The target was the GIY-YIG domain of uncharacterized protein 019R from Invertebrate iridescent virus 6.

Target sequence: KIGYIYAIENNLNDEVYIGSTLRTIEERFSEHKASARRRPTCTFHKFMSLHGIEHFKIIELKKIEVNSFFELQALEESYIRDYGSLNTI

Starting nanobody, numbered sequentially along the chain: EVQLVESGGGLVQAGGSLRLSCAASGFLIYRYNTYWYRQAPGKEREWVAAIKFTGTIDYADSVKGRFTISRDNSKNTVYLQMNSLKPEDTAVYYCNVRGVLPGGLEVEYWGQGTQVTVSS

This is the structural model for those sequences.
């Protein structure tokens, strides 16, 4: 399986959301934007909604072949620990 | 101990070039966002260029096309290549490294600045 670690950054401050996906990062970004528009229940989606979705972009950090979802999740957790200021809920 | 040391400033003729360096010690510069600012006498400090940990690069309109920001991770250093310099580029240039850690703790470091003087 091909997995991706991504960052969602913005042009307003230095805060970053870290995530992962087994799909394209563009598909995942569309889901984040939809959640921020419709019902922002987590810290990150509230942040996107409050500041305006148009200020955000998604950047691929790592493309990696993984044997399982848990392998991708473990990698994501290490990136969150280092960078994920908006992942704190 | 954390330090940022700018170097590469000096006196140059209009149309000339300078390369500024911002060397970091005590932390890995590529894990953070790095900004160049400048401040001319009697003016407010203004943003010039940015390179984010993601690799995203951006420039102020006044320098776009003339200045290039880059990062060399093996030297833990961010550079600002300044070409086609004009007298209005005369300023003290500051390196600023910022980030927001998980938990919301803001980190910000400034260098001491390096003088760039462009003569006509």
């Amino acid at each position: 399986k091909i997995g991706y670690i991504y960052a969602i950054e913005n042009n307003l401050n230095d805060e970053v959301y870290i995530g992962s996906t087994l799909r394209t990062i563009e598909e995942r970004f569309s889901e984040h934007k939809a959640s921020a528009r419709r019902r922002p229940t987590c810290t990150f989606h509230k942040f996107m909604s409050l500041h305006g979705i148009e200020h955000f972009k998604i950047i691929e950090l790592k493309k990696i072949e993984v044997n399982s979802f848990f392998e991708l999740q473990a990698l994501e957790e290490s990136y969150i620990r280092d960078y994920g200021s908006l992942n704190t809920i | 101990e954390v330090q940022l040391v700018e170097s590469g400033g000096g006196l140059v003729q209009a149309g000339g070039s300078l390369r500024l360096s911002c060397a970091a010690s005590g932390f890995l510069i590529y894990r953070y966002n790095t900004y160049w600012y400048r401040q001319a006498p009697g003016k407010e400090r203004e943003w010039v260029a940015a390179i984010k940990f993601t690799g995203t690069i951006d420039y102020a309109d006044s320098v776009k096309g003339r200045f290039t920001i880059s990062r060399d991770n093996s030297k833990n250093t961010v550079y600002l290549q300044m070409n086609s310099l004009k007298p209005e580029d005369t300023a003290v240039y500051y390196c600023n490294v910022r980030g927001v850690l998980p938990g919301g703790l803001e980190v910000e470091y400034w260098g001491q600045g390096t003088q760039v003087t462009v003569s006509s």

All structures and effects below came from comparing computed models, and none was measured.

## Variant 1: R to Y at position 98

The binder's R98, in CDR3, formed a salt bridge with the target's D14. With Y in its place, the target was predicted to be engaged far worse than by the parent sequence. No reliable binding pose emerged, suggesting that D14 needed a positive partner here.

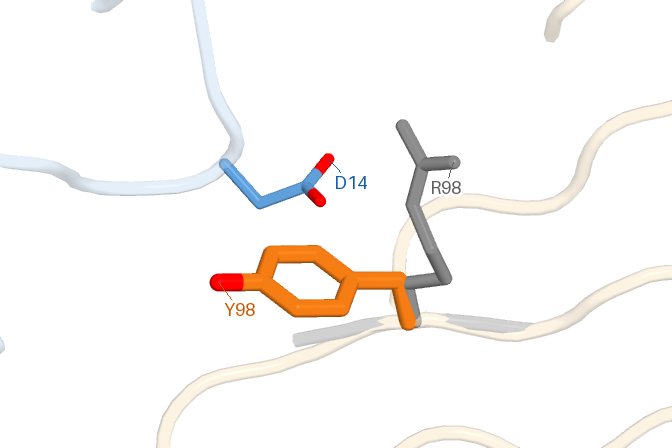
R to Y at position 98 near D14, overlaid on the parent's pose, with the old side chain gray, the new one orange and target residues blue. The close-ups each come from a single predicted structure, whose polar contacts are dashed; the text goes by what most predictions agree on, which may be fewer bonds.

## Variant 2: P to S at position 102

P102 in CDR3 rested against the target's R81, D82, Y83 and G84, at the end of a helix. The variant was predicted to be strongly affinity-lowering. Serine only grazed I80, R81, G84 and S85. Proline's ring probably supplied both a close fit and a stiff loop.

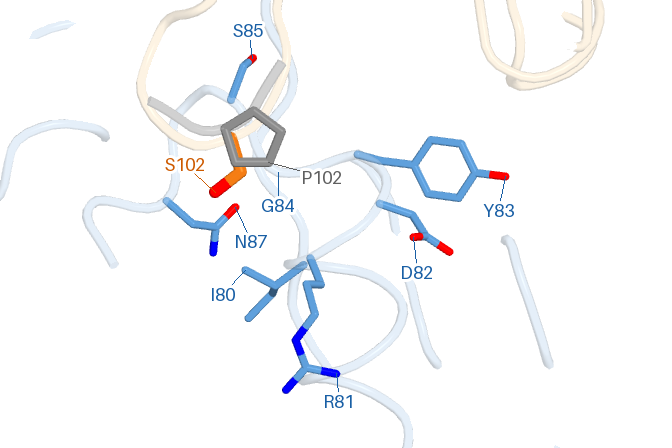
P to S at position 102, with target residues I80 to S85.

## Variant 3: V to S at position 100

V100 in CDR3 lay against the target's loop residues D14, E15 and S85. The change helped predicted binding, and this variant became the parent sequence. Serine kept contact with D14 and E15, and a polar group may have suited that acidic pair better. The contacts did not explain the gain, though: the binder's F53 lost the target's L61, and its E106 approached the like-charged E15.

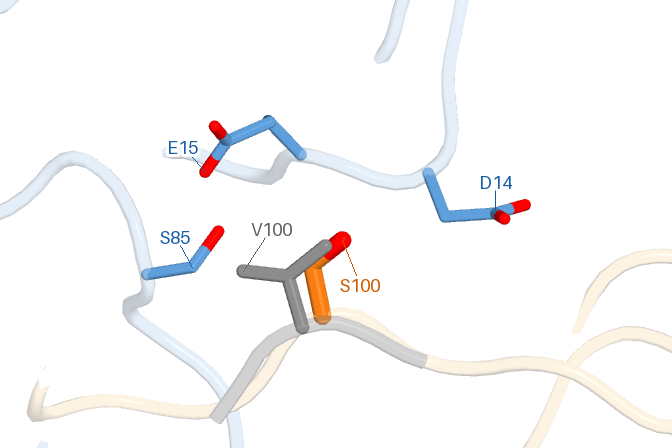
V to S at position 100, with target D14, E15 and S85.

## Variant 4: K to R at position 52

K52 in CDR2 hydrogen-bonded to the backbone of the target's N10. After the mutation, predicted affinity held, and the parent was retained. Arginine also reached the backbone of N13, without evident benefit.

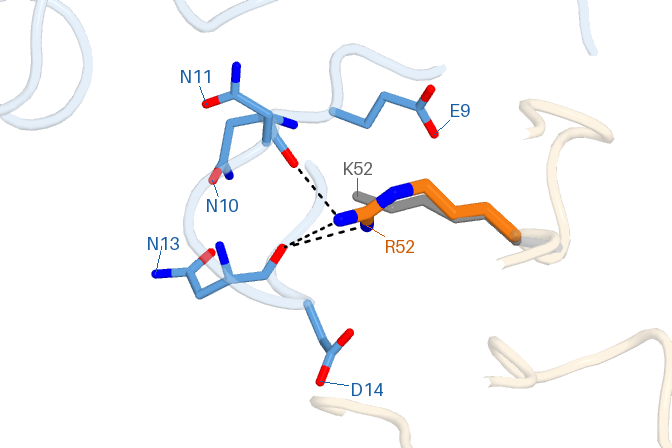
K to R at position 52, with target N10 and N13.

## Variant 5: R to K at position 31

R31 in CDR1 made a salt bridge with the target's D82. Built from the same parent, the lysine variant was modelled as neither stronger nor weaker, and was not kept. K31 lost the bridge and only brushed Y83, so that charge pair apparently contributed little.

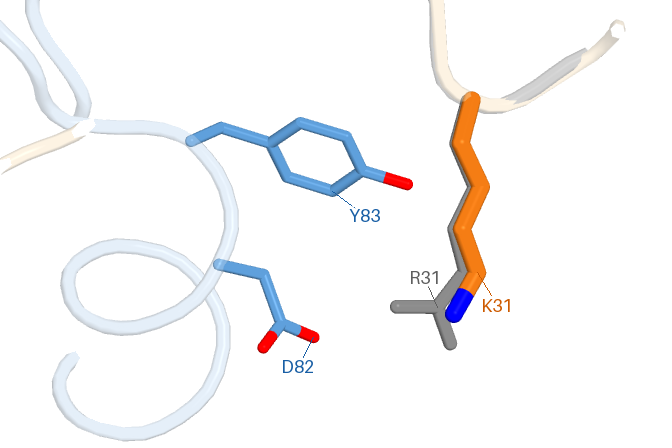
R to K at position 31, with target D82 and Y83.

## Variant 6: Y to F at position 35

Y35 in CDR1 hydrogen-bonded to the target's D14. With F in place, predicted engagement was worse than the parent's. The ring made only faint contact with D14. Since phenylalanine is tyrosine without the hydroxyl, the lost hydrogen bond was the likely cause.

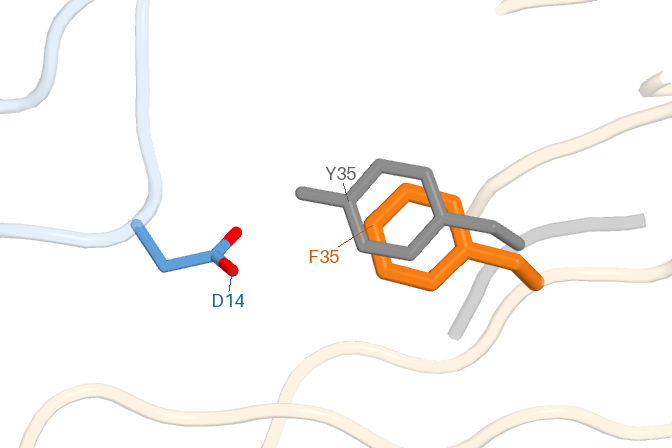
Y to F at position 35, with target D14.

## Variant 7: P to V at position 102

In this parent, P102 sat against the target's D82, Y83 and G84. The variant came out as sharply affinity-lowering in the model. Valine contacted G84 and S85 instead, and the binder's S100 came away from D14 and E15. A similarly sized nonpolar group evidently could not reproduce proline's hold on the loop.

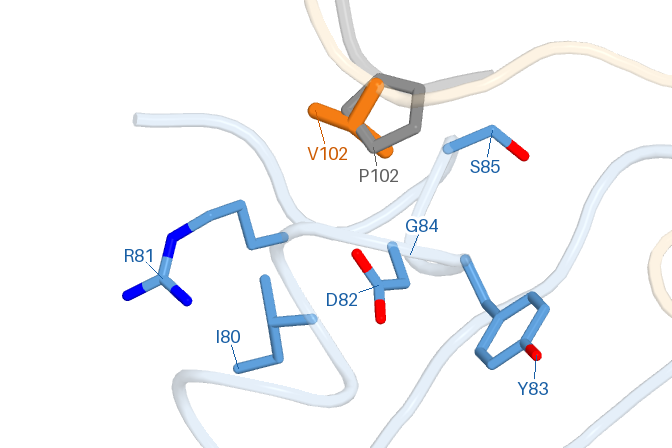
P to V at position 102, with target D82 to S85.

## Variant 8: P to Q at position 102

This mutation put a longer, polar side chain where proline met the target's D82, Y83 and G84. It hurt predicted binding badly. Glutamine leaned on R81, and although the binder's F53 regained L61, S100 again lost D14 and E15. That repeated loss suggested that proline positioned its CDR3 neighbours.

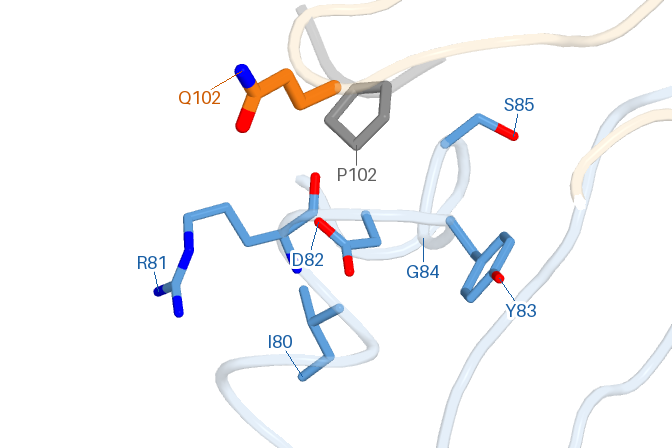
P to Q at position 102, with target R81 to G84.

## Variant 9: Y to E at position 35 and T to V at position 54

Y35 hydrogen-bonded to the target's D14, while T54 in CDR2 hydrogen-bonded to E9 and nestled against E9 and I59, both on strands. With the two mutations, predicted affinity fell steeply. The model found no dependable pose. Glutamate could have repelled D14, and valine lacked a hydroxyl for E9, but their effects could not be separated.

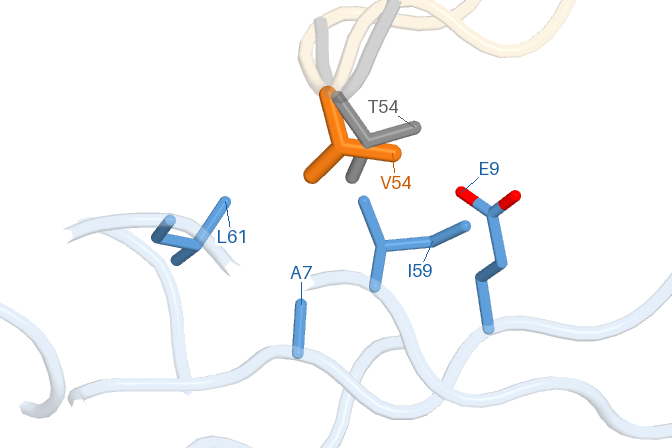
T to V at position 54, overlaid on the parent's pose, with target E9, I59 and L61.

## Variant 10: G to R at position 99

G99 in CDR3 had only glancing contact with the target's D14. The arginine variant was the stronger predicted binder and became the parent sequence. R99 hydrogen-bonded to the backbone of D82, while the binder's K52 gained a backbone bond to N13 and F53 recovered L61. The new reach probably outweighed S100 leaving E15 and P102 leaving D82 and Y83.

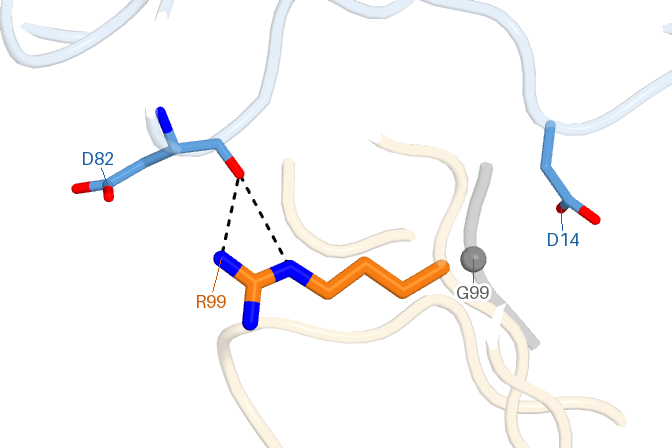
G to R at position 99, with target D14 and D82.

## Variant 11: K to R at position 52

K52 now hydrogen-bonded to the backbone of the target's N10 and N13. With R in place, the modelled target was engaged about as well as by the parent, which stayed. Arginine made the same bonds, so either basic residue seemed adequate.

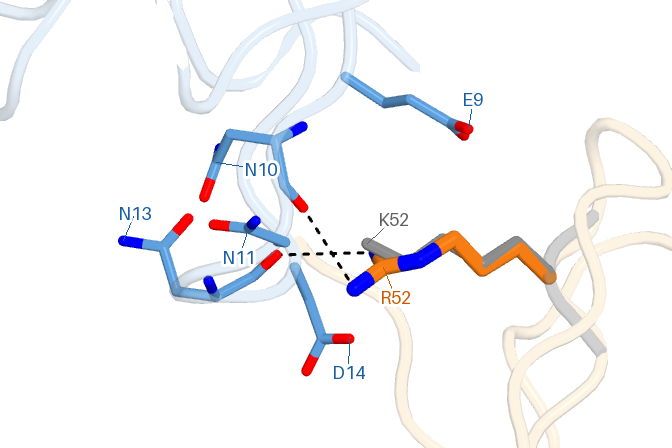
K to R at position 52, with target N10 and N13.

## Variant 12: R to K at position 31 and K to R at position 52

R31 by now only skimmed the target's D82 and Y83, while K52 bonded to the backbone of N10 and N13. The pair was predicted to be affinity-enhancing, and both mutations entered the parent sequence. K31 formed a salt bridge with D82 and lay against Y83, and R52 kept the backbone bonds. R52 alone had been neutral, which pointed to K31 or the combination, but K31 was never tried alone in this background.

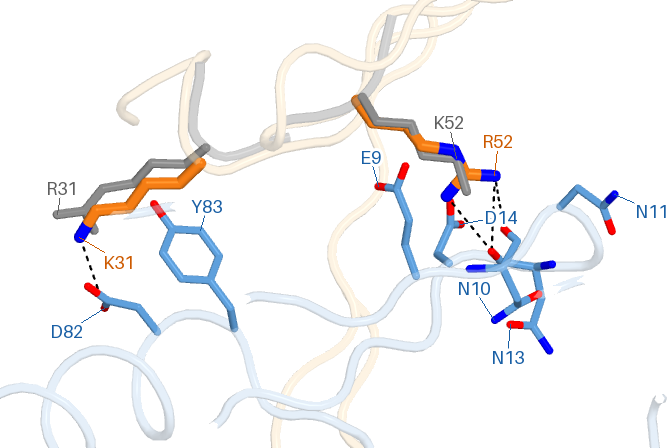
R to K at position 31 and K to R at position 52, with target N10, N13, D82 and Y83.

## Variant 13: S to Y at position 100

S100 rested against the target's D14. The change severely hurt predicted binding. Tyrosine contacted D14 and E15, the binder's R52 gained a salt bridge with E9, and E106 moved away from E15, but N33 lost its hydrogen bond to D14. The rigid, bulky ring may have disturbed the arrangement around that aspartate.

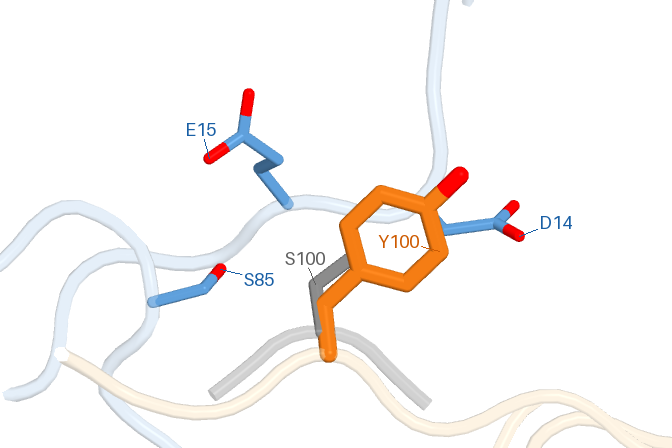
S to Y at position 100, with target D14, E15 and S85.

## Variant 14: F to L at position 53

F53 in CDR2 covered a hydrophobic patch formed by the target's V16, L61 and Y83. As a result of the mutation, predicted affinity dropped sharply. Leucine reached only Y83, and in CDR3, S100 shifted from D14 to E15 and P102 lost R81. Spanning the patch probably required the broad aromatic ring.

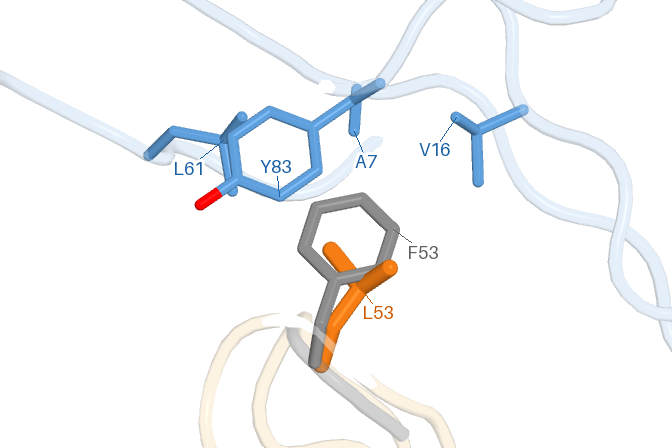
F to L at position 53, with target V16, L61 and Y83.

## Variant 15: N to D at position 33

N33 in CDR1 hydrogen-bonded to the target's D14. The aspartate variant was by far the weaker predicted binder. It could not be placed on the target with confidence. The shape was nearly unchanged, but a donor had become a negative charge, which likely repelled D14.

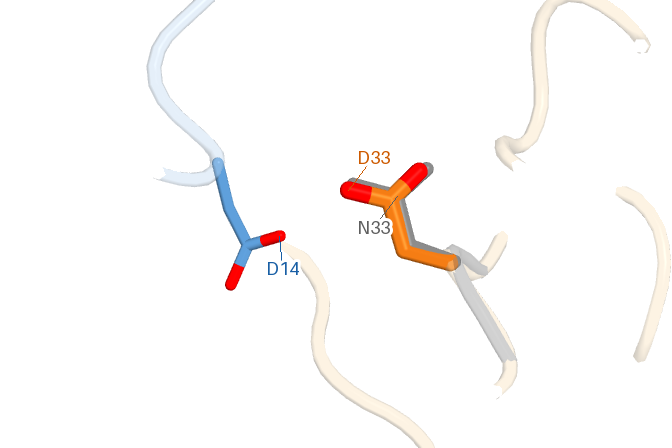
N to D at position 33, overlaid on the parent's pose, with target D14.

## Variant 16: K to Y at position 31

K31 made a salt bridge with the target's D82 and touched Y83. With Y in place, predicted engagement matched the parent's, and the mutation was not kept. Tyrosine lay along D82 and Y83, while the binder's R99 lost a salt bridge it had acquired with D82, and P102 lost R81. Surface contact may have compensated for the missing charge pairs.

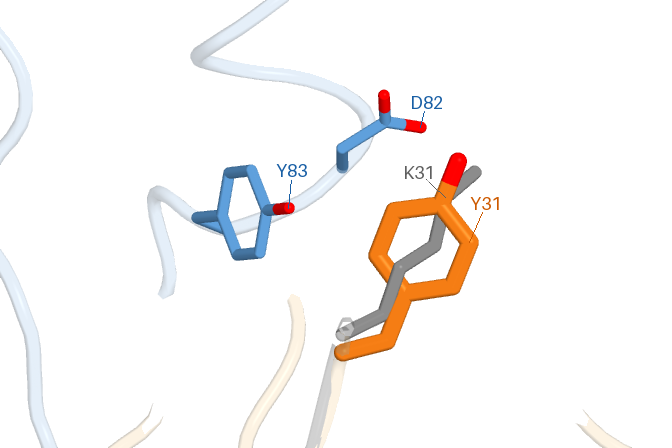
K to Y at position 31, with target D82 and Y83.

## Variant 17: N to K at position 33

Here a positive side chain replaced the amide that hydrogen-bonded to the target's D14. The variant was computed to be heavily affinity-lowering. K33 formed a salt bridge with D14, and R52 one with E9, but R98 lost its own bridge to D14, S100 lost contact there, and R52 let go of N13. The longer lysine appeared to displace D14's established partners.

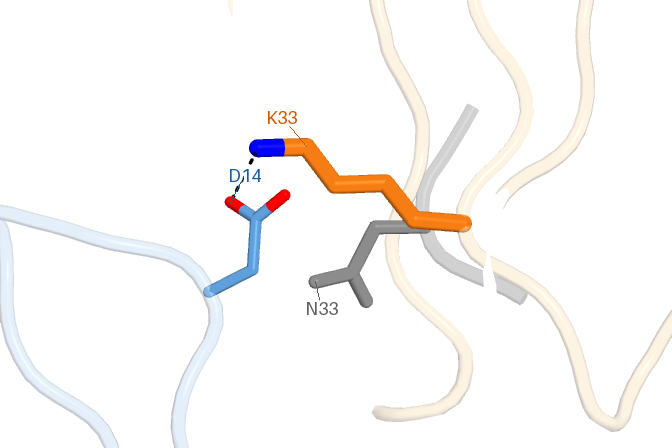
N to K at position 33, with target D14.

## Variant 18: S to K at position 100

The parent's serine lay against the target's D14. The change was neutral for predicted binding and was not carried forward. Lysine kept that contact and formed a salt bridge with E15, while the binder's L101 met D82 and E106 moved away from E15. Its flexible chain probably fitted where tyrosine had not, but the contacts did not explain the absence of a gain.

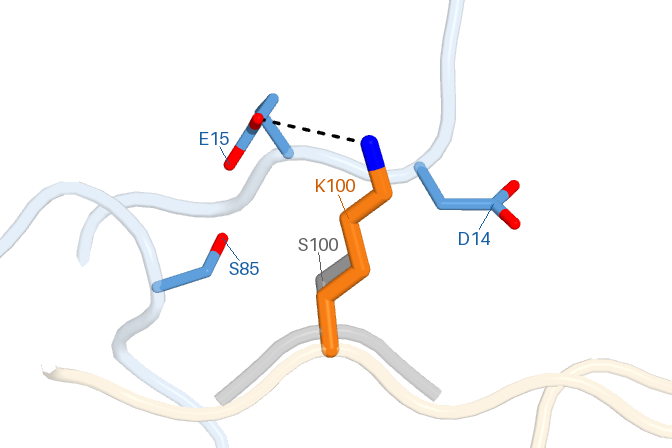
S to K at position 100, with target D14, E15 and S85.

## Variant 19: R to H at position 52 and P to A at position 102

R52 bonded to the backbone of the target's N10 and N13, and P102 sat against I80, R81 and G84. With both mutations, predicted affinity decreased greatly. Histidine hydrogen-bonded to E9 instead, and alanine hardly reached G84 and S85. The earlier replacements made losing proline a plausible cause, though neither mutation was isolated.

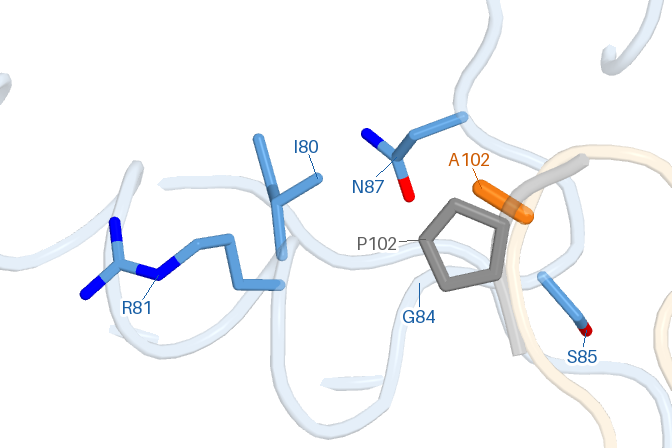
P to A at position 102, with target I80, R81, G84 and S85.

## The final design and what the target favored

Variant 12 was the best overall, with far better predicted binding than the start and a confidently modelled interface. It carried V to S at position 100, G to R at position 99, R to K at position 31 and K to R at position 52.

Final sequence: EVQLVESGGGLVQAGGSLRLSCAASGFLIYKYNTYWYRQAPGKEREWVAAIRFTGTIDYADSVKGRFTISRDNSKNTVYLQMNSLKPEDTAVYYCNVRRSLPGGLEVEYWGQGTQVTVSS

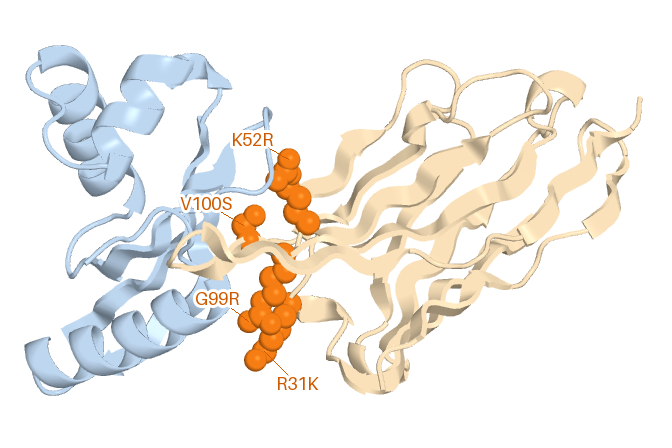
The whole final complex, with the target pale blue, the binder pale orange and side chains that differ from the start as orange spheres.

The predictions favored surrounding the target's D14 with a compact neutral donor at binder position 33, a tyrosine hydroxyl at 35 and arginine at 98. They also favored an aromatic ring at 53 across V16, L61 and Y83, proline at 102 against the helix end, and arginine at 99 reaching D82. T54 and T56 offered hydroxyls to the target's E9, although neither was tested alone.

Other binder positions allowed more choice. Position 52 accepted lysine or arginine for the N10 and N13 backbone, 31 accepted a basic residue or tyrosine, and 100 did best with serine or lysine.

The predictions argued against acidic residues facing D14, a bulky ring at 100, shrinking F53 and replacing P102. An added salt bridge was no guarantee of better predicted binding, especially when it displaced D14's existing partners.